# Reviewing a minibinder interface on a bacterial WD40 repeat protein

The target was a bacterial WD40 repeat domain-containing protein, possibly represented here by a single domain. Its site ran across several strands, their connecting loops and short helical stretches, mixing nonpolar and charged side chains. The binder was a 71-residue design with three helices. All structures and binding effects described here were calculated, and none was measured.

Target sequence: MRRLLVATLTTITLSAAHLLLTPTWSLSQAGGGQVTVTPTTDKVIAWSAAGGGVEESLQPGESIVTSGSRGHTGFVQTTHRLLGFSAGLRQWREVRLGVEERVGHHQLQPFLILAHTNQQVYGFQETRGHWTSVALGPNELVSQLRGHGHVAVAVTNERALGFSTYTGGFFDIAWTPQERVLSIDGGQNAMVVRTSSRTVIFKSQSNGWTEVR

Starting binder: NNEDYVQSYLNPSPETQEKQDKLPELYRQAMIAIRLASGGDDDDDGKLSPAEQAVQQMQLRMMNQIEAEQQ

Modelled complex:
Amino acid sequence: MRRLLVATLTTITLSAAHLLLTPTWSLSQAGGGQVTVTPTTDKVIAWSAAGGGVEESLQPGESIVTSGSRGHTGFVQTTHRLLGFSAGLRQWREVRLGVEERVGHHQLQPFLILAHTNQQVYGFQETRGHWTSVALGPNELVSQLRGHGHVAVAVTNERALGFSTYTGGFFDIAWTPQERVLSIDGGQNAMVVRTSSRTVIFKSQSNGWTEVR
Amino acid sequence: NNEDYVQSYLNPSPETQEKQDKLPELYRQAMIAIRLASGGDDDDDGKLSPAEQAVQQMQLRMMNQIEAEQQ
């Protein structure tokens, strides 16, 4: 059994490498298209270019606070949880909110969601249908969320947290005590944070921040 | 100069942008193919399988190559 699964995964990996090397799979053939999220009284439904709606039922007493979609990604905040939808996988995935956890803001991009609460920063990677989180410190407050393309950043009074659709993890860079964030700009695959002391870049393919003098 | 370096990431050339725009869909198709080969198994604990790790590493390498070619 395990040998068959390993051999199958190896074959798929080689086939996937050929897909990555060929100049064109039509993006329209490979994508689910624009996602639409339809909330109802007892469920949310995600629609994409092909296939029927994908439903996620609400619990009794659960109500929708906000919903949206962008590109291949759907987002719902309820009184109980955050929901991320992956059009590629046709899946809803949840993170449940704690008893004292209060949602602040979110950033919705074609392949990612970044959201924060008073306790956590959450990142959703559409390509894997997966939520990752990082805990905030006891006096740490998120002041800005910015996203662009395949990257996003959460800025707090202690650090910047970068998130990428490719790596799906959080990587931070800590501020010095007098350092102030002056601007945040984004391209499709990089976020640039300029501070009173330095310029730092978070790239979608990297495992960390790069300082530019 | 350093601002030119920063701008190359914020506003890449149209050719670089086009190459970079294609990679997310190729990555998604590879990840979907791996999922289909496993028969839709729900044992995903959030960790990347060896095949998924190989695809991710290839994607990251291709992004770095495109970046290097822009220079």

In the starting model, binder helix 1 lay over the strands around target V192 and I201. Helix 2 passed target H150, F111 and L89, and helix 3 met target Y166 and Q205. Each round made one swap in the binder and was compared with the current lead, the best design up to that point.

## Helices 2 and 3 near target Q188 and Y166

Round 1 made the swap Q17T, which was predicted to stabilize the complex. Binder Q17, in helix 2, had rested against target Q188, whereas the shorter threonine kept no consistent contact with the target. Binder E25 also lost its contact with target L27. These losses did not explain the gain, though they suggested that neither contact was essential. The design with T17 became the current lead.

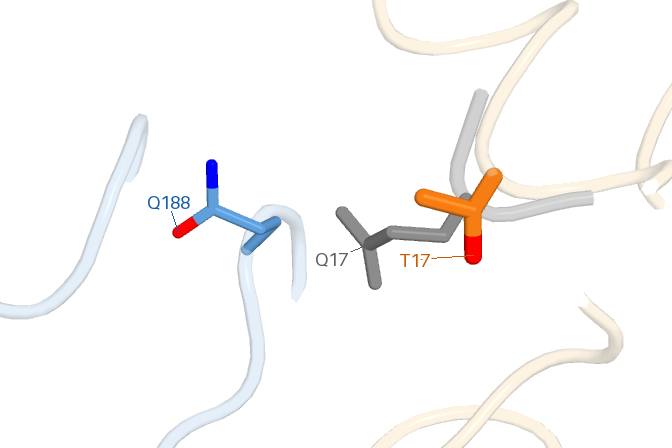
Q17T near target Q188, with the old side chain in gray, the new one in orange and target residues in blue. Throughout, dashed lines are the polar contacts of just the one model drawn; the description keeps to bonds found in a majority of the models.

L23I, in round 2, was predicted to be harmless but no help, and was not kept. Binder L23, also in helix 2, had only grazed target Y166, and isoleucine made no lasting contact. A salt bridge between binder D44 and target R93 disappeared as well. Position 23 seemed too peripheral for the choice between these similar side chains to matter.

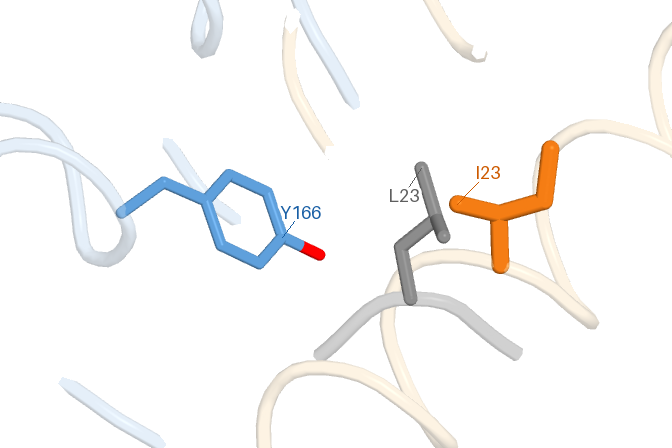
Binder swap L23I beside target Y166.

With Q56N in round 3, the modelled interaction got weaker, so glutamine stayed. From helix 3, binder Q56 had formed a hydrogen bond to the backbone of target Y166. Asparagine, which carries the same amide on a chain one carbon shorter, only brushed that residue, and binder M31 lost its contact with target R128. The likely lesson was reach: a backbone partner has little freedom to move toward a shortened side chain.

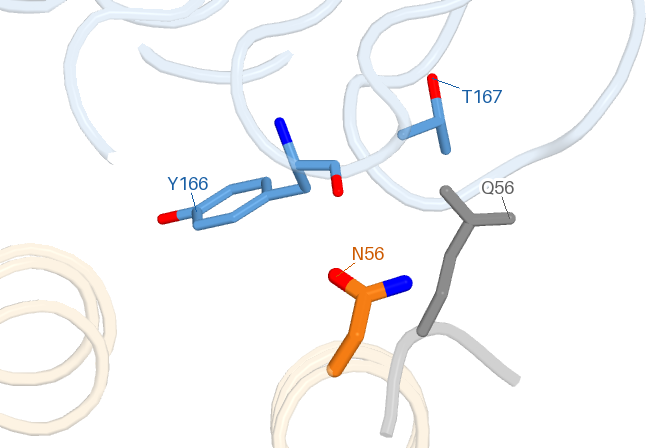
Binder swap Q56N with target Y166 and T167.

## Helix 1 at target V192 and helix 2 at target S28

Round 4 tried L10Y, which was predicted to bind far worse and was dropped. Binder L10, in helix 1, had nestled against target D185, G186 and V192. With tyrosine, the binder could not be placed reliably, so there were no new contacts to interpret. A glycine lets a neighboring side chain come close to the backbone, and a large, rigid ring may not have fitted that close approach.

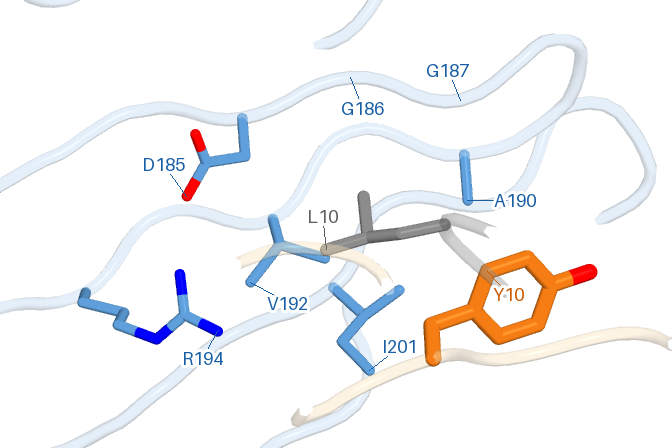
L10Y laid onto the earlier design's pose, near target D185, G186, V192 and R194.

Q29E came out level with the current lead in the round 5 prediction and was set aside. Binder Q29, in helix 2, had made only glancing contact with target S28, and glutamate found no stable partner. Elsewhere, binder R35 came close to the similarly charged target R128. The added negative charge apparently had little to gain or lose at this edge.

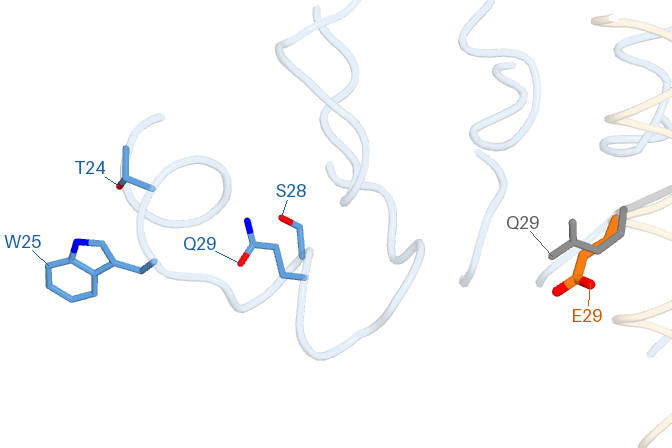
Binder swap Q29E near target T24, W25, S28 and Q29.

The round 6 swap, L10K, was predicted to destabilize the complex, and leucine was retained. Lysine still lay against target D185 and V192 and added a salt bridge to D185. However, it gave up the contact with target G186 and brought its positive charge near target R194, while binder V6 lost its hold on target V192. The salt bridge probably could not repay the poorer packing and nearby repulsion.

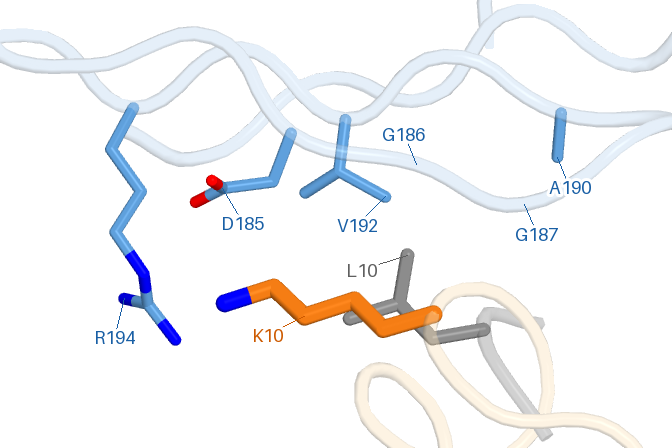
Binder swap L10K among target D185, G186, V192 and R194.

## The target's G88–L89 loop

I32M was predicted to be harmful in round 7 and went no further. Binder I32, in helix 2, had sat against target G88, while the longer methionine met target L89 instead. Binder M58 gained a contact with target T13, but binder R28 lost both its packing against target H72 and its salt bridge to target E126. Binder M31 also left target R128. Compact, branched isoleucine may have seated the helix in a way that supported these neighbors.

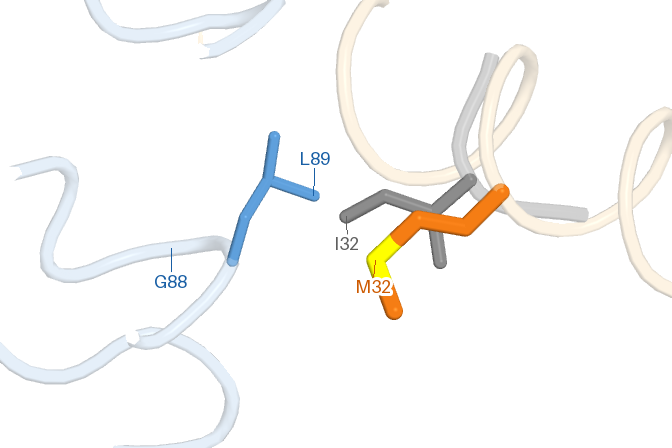
I32M at target G88 and L89, with the old binder laid onto the new pose.

## The edges at target Q205 and V212

Round 8 introduced M63W, with essentially no change in predicted binding, and methionine stayed. At this helix 3 position, tryptophan touched target N189 and Q205 just as methionine had. Binder V6 gained a contact with target V212, and binder R35 approached target R128. Meanwhile, binder N64 and E67 lost their hydrogen bonds to target Q205, and binder D44 lost its salt bridge to target R93. The site appeared to accommodate the larger ring without any net reward.

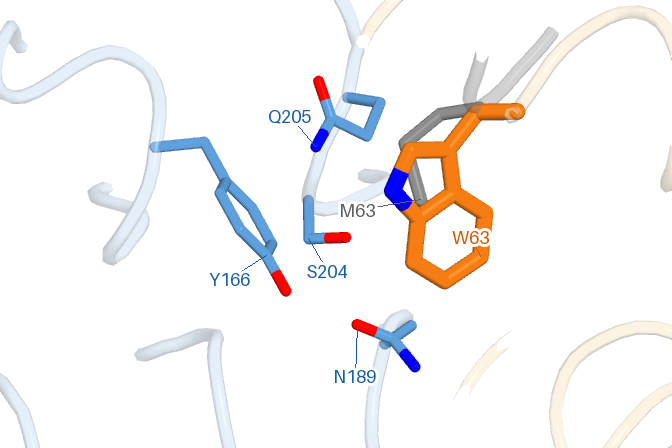
Binder swap M63W with target Y166, N189, S204 and Q205.

Y5H, in round 9, left the modelled interaction about as strong as before and was not adopted. Binder Y5, in helix 1, had covered target I201 and V212, but the smaller, more polar histidine held no persistent contact. Binder V6 picked up target V212, which may have compensated, and binder R35 again neared target R128. Tyrosine's contacts thus seemed more dispensable than the structure alone implied.

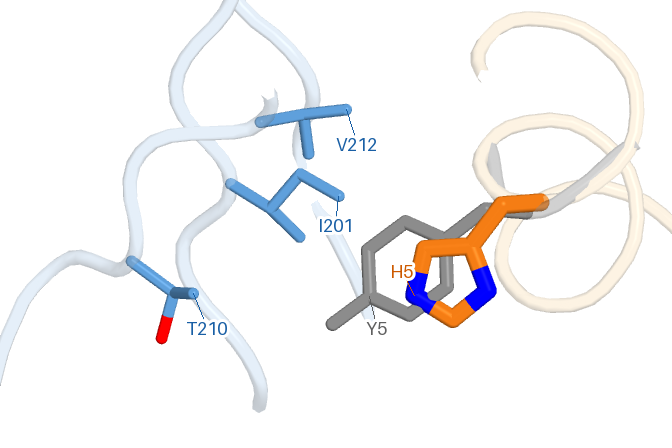
Binder swap Y5H near target I201, T210 and V212.

## Around target R128 and L89

In round 10, K47Y came out behind in the prediction and was discarded. Lysine and tyrosine alike only skimmed target R128 from this binder loop position. Binder D44 gained a hydrogen bond to target H130, while binder Y27 lost its contact with target T127. The local contacts offered no clear explanation, although removing a lysine from this acidic loop could have altered its shape.

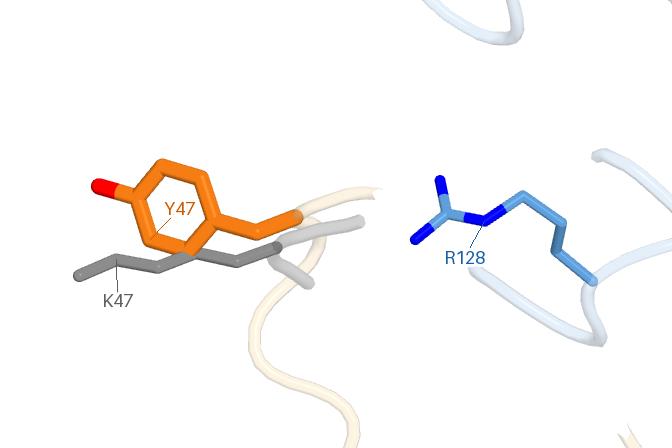
Binder swap K47Y beside target R128.

R35L was predicted to bind worse in round 11, leaving the current lead in place. Binder R35, in helix 2, had leaned on target L89. Leucine kept that contact and added one with target R128, but other parts of the helix loosened. Binder P24 left target H150, and binder Y27 lost both its contact with target T127 and a hydrogen bond to the backbone of target Y166. The extra local packing may have come at the expense of how the whole helix sat.

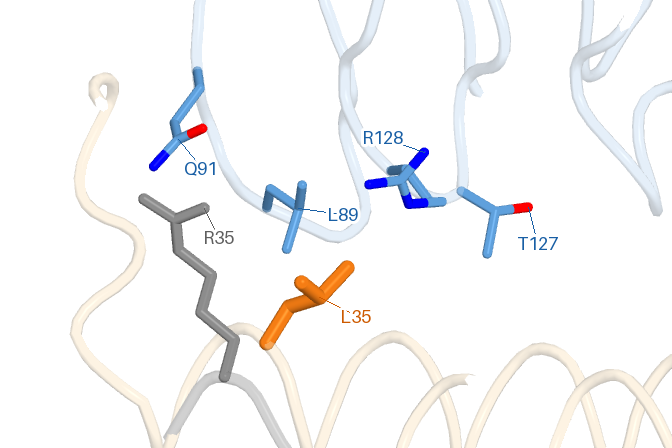
Binder swap R35L with target L89, Q91, T127 and R128.

## The target's D185 and L89 surfaces

Round 12 tested L10E, which was predicted to destabilize the complex severely and was rejected. Leucine's fit against target D185, G186 and V192 gave way to a model with no dependable binding arrangement. Glutamate might have been repelled by target D185, despite the positive target R194 nearby. Together with tyrosine and lysine, it suggested that this spot suited a medium-sized, nonpolar side chain.

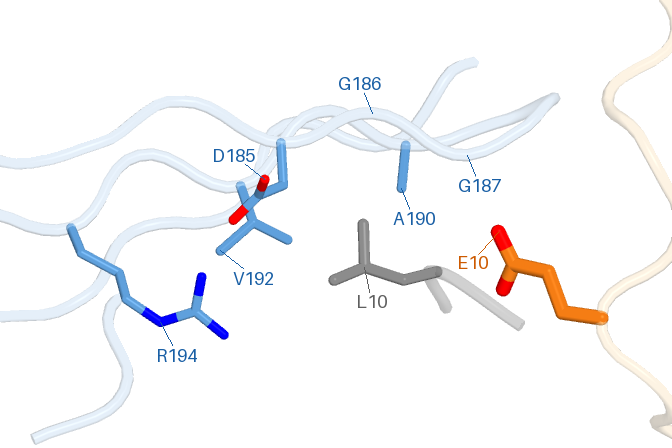
L10E laid onto the earlier design's pose, near target D185, G186, V192 and R194.

The modelled interaction weakened with R35Q in round 13, so arginine remained. Glutamine touched target L89 as arginine had, and no other contact change accounted for the result. Since both a nonpolar and a neutral polar replacement had fallen behind, arginine's length or charge probably contributed something beyond simply touching target L89.

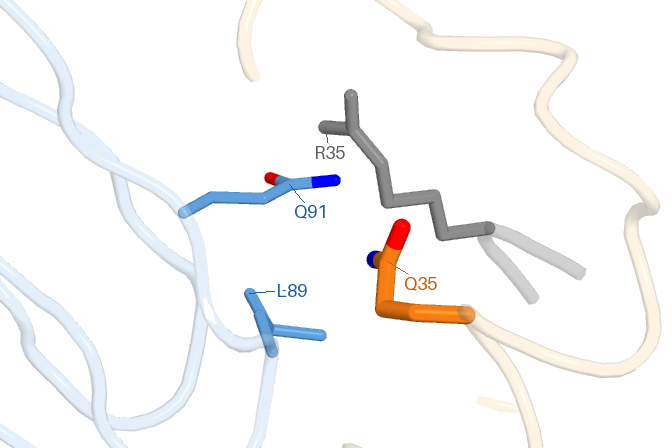
Binder swap R35Q beside target L89 and Q91.

## The target's H150 and V192 patches

For P24F, in round 14, the modelled interaction got much stronger. In the current lead, binder P24 in helix 2 had touched only target H150, whereas phenylalanine lay against target F111, H150 and Y166. Farther along, binder L36 gained a contact with target L89 and binder E52 formed a salt bridge with target R128, although binder R35 also drew near that arginine. The ring probably filled an aromatic patch that proline had left largely uncovered, and removing proline may also have regularized the helix. F24 joined T17 in the current lead.

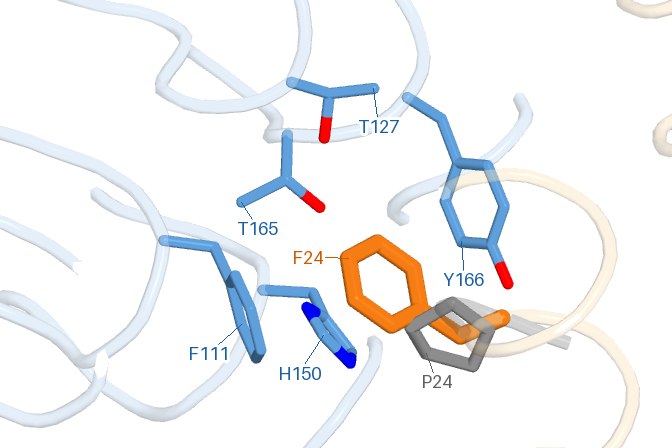
Binder swap P24F among target F111, T127, H150, T165 and Y166.

Round 15 made the swap V6I, which was predicted to be neutral and was not carried forward. Binder V6, in helix 1, had touched target V192, and isoleucine extended that contact to target T199 and V212. The added methyl group seemed to fit, but the wider contact brought no evident benefit.

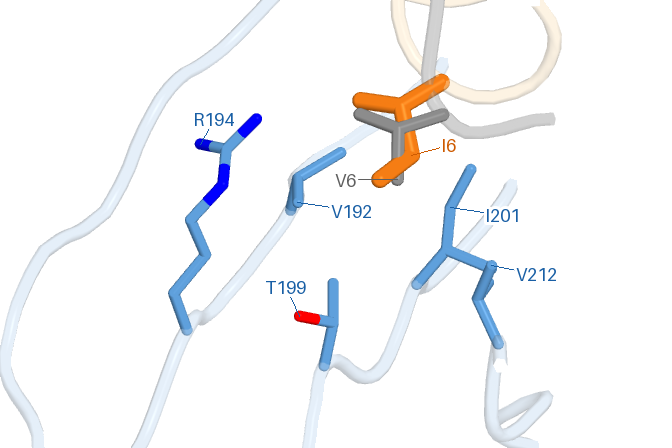
Binder swap V6I with target V192, R194, T199, I201 and V212.

## The assembled interface

The best design overall was Q17T/P24F, from round 14. It was predicted to bind far better than the starting binder, and its interface was modelled with confidence.

Final binder: NNEDYVQSYLNPSPETTEKQDKLFELYRQAMIAIRLASGGDDDDDGKLSPAEQAVQQMQLRMMNQIEAEQQ

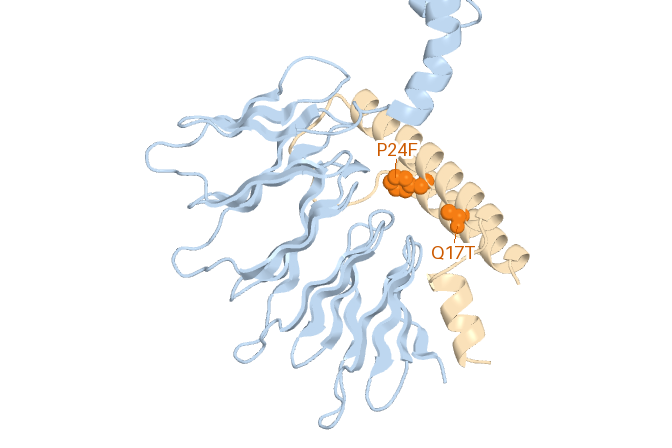
The whole final complex, with the target in pale blue, the binder in pale orange and the side chains changed by Q17T/P24F as orange spheres.

## What the predictions favored

The predictions favored an aromatic ring at binder position 24, against target F111, H150 and Y166, and leucine at position 10, against target D185, G186 and V192. They also preferred glutamine at 56 to reach the backbone of target Y166, isoleucine at 32 by target G88, and arginine at 35 by target L89. Threonine at 17 and lysine at 47 fared better than their alternatives, for less obvious reasons.

In the final model, binder R28 paired with target E126, and binder Y27 formed hydrogen bonds to target Q125 and Y166. Acidic binder residues met basic target ones: E3 with R194, D44 and E52 with R128, and E67 with K203. None of these binder residues was swapped, so their individual worth remained untested. Binder positions 5, 6, 23, 29 and 63 each tolerated the one alternative tried.

The predictions argued most strongly against tyrosine or a charge at binder position 10, and also against shortening 56, lengthening 32 or replacing R35. A new contact or salt bridge was not enough in itself, especially when established contacts nearby were lost.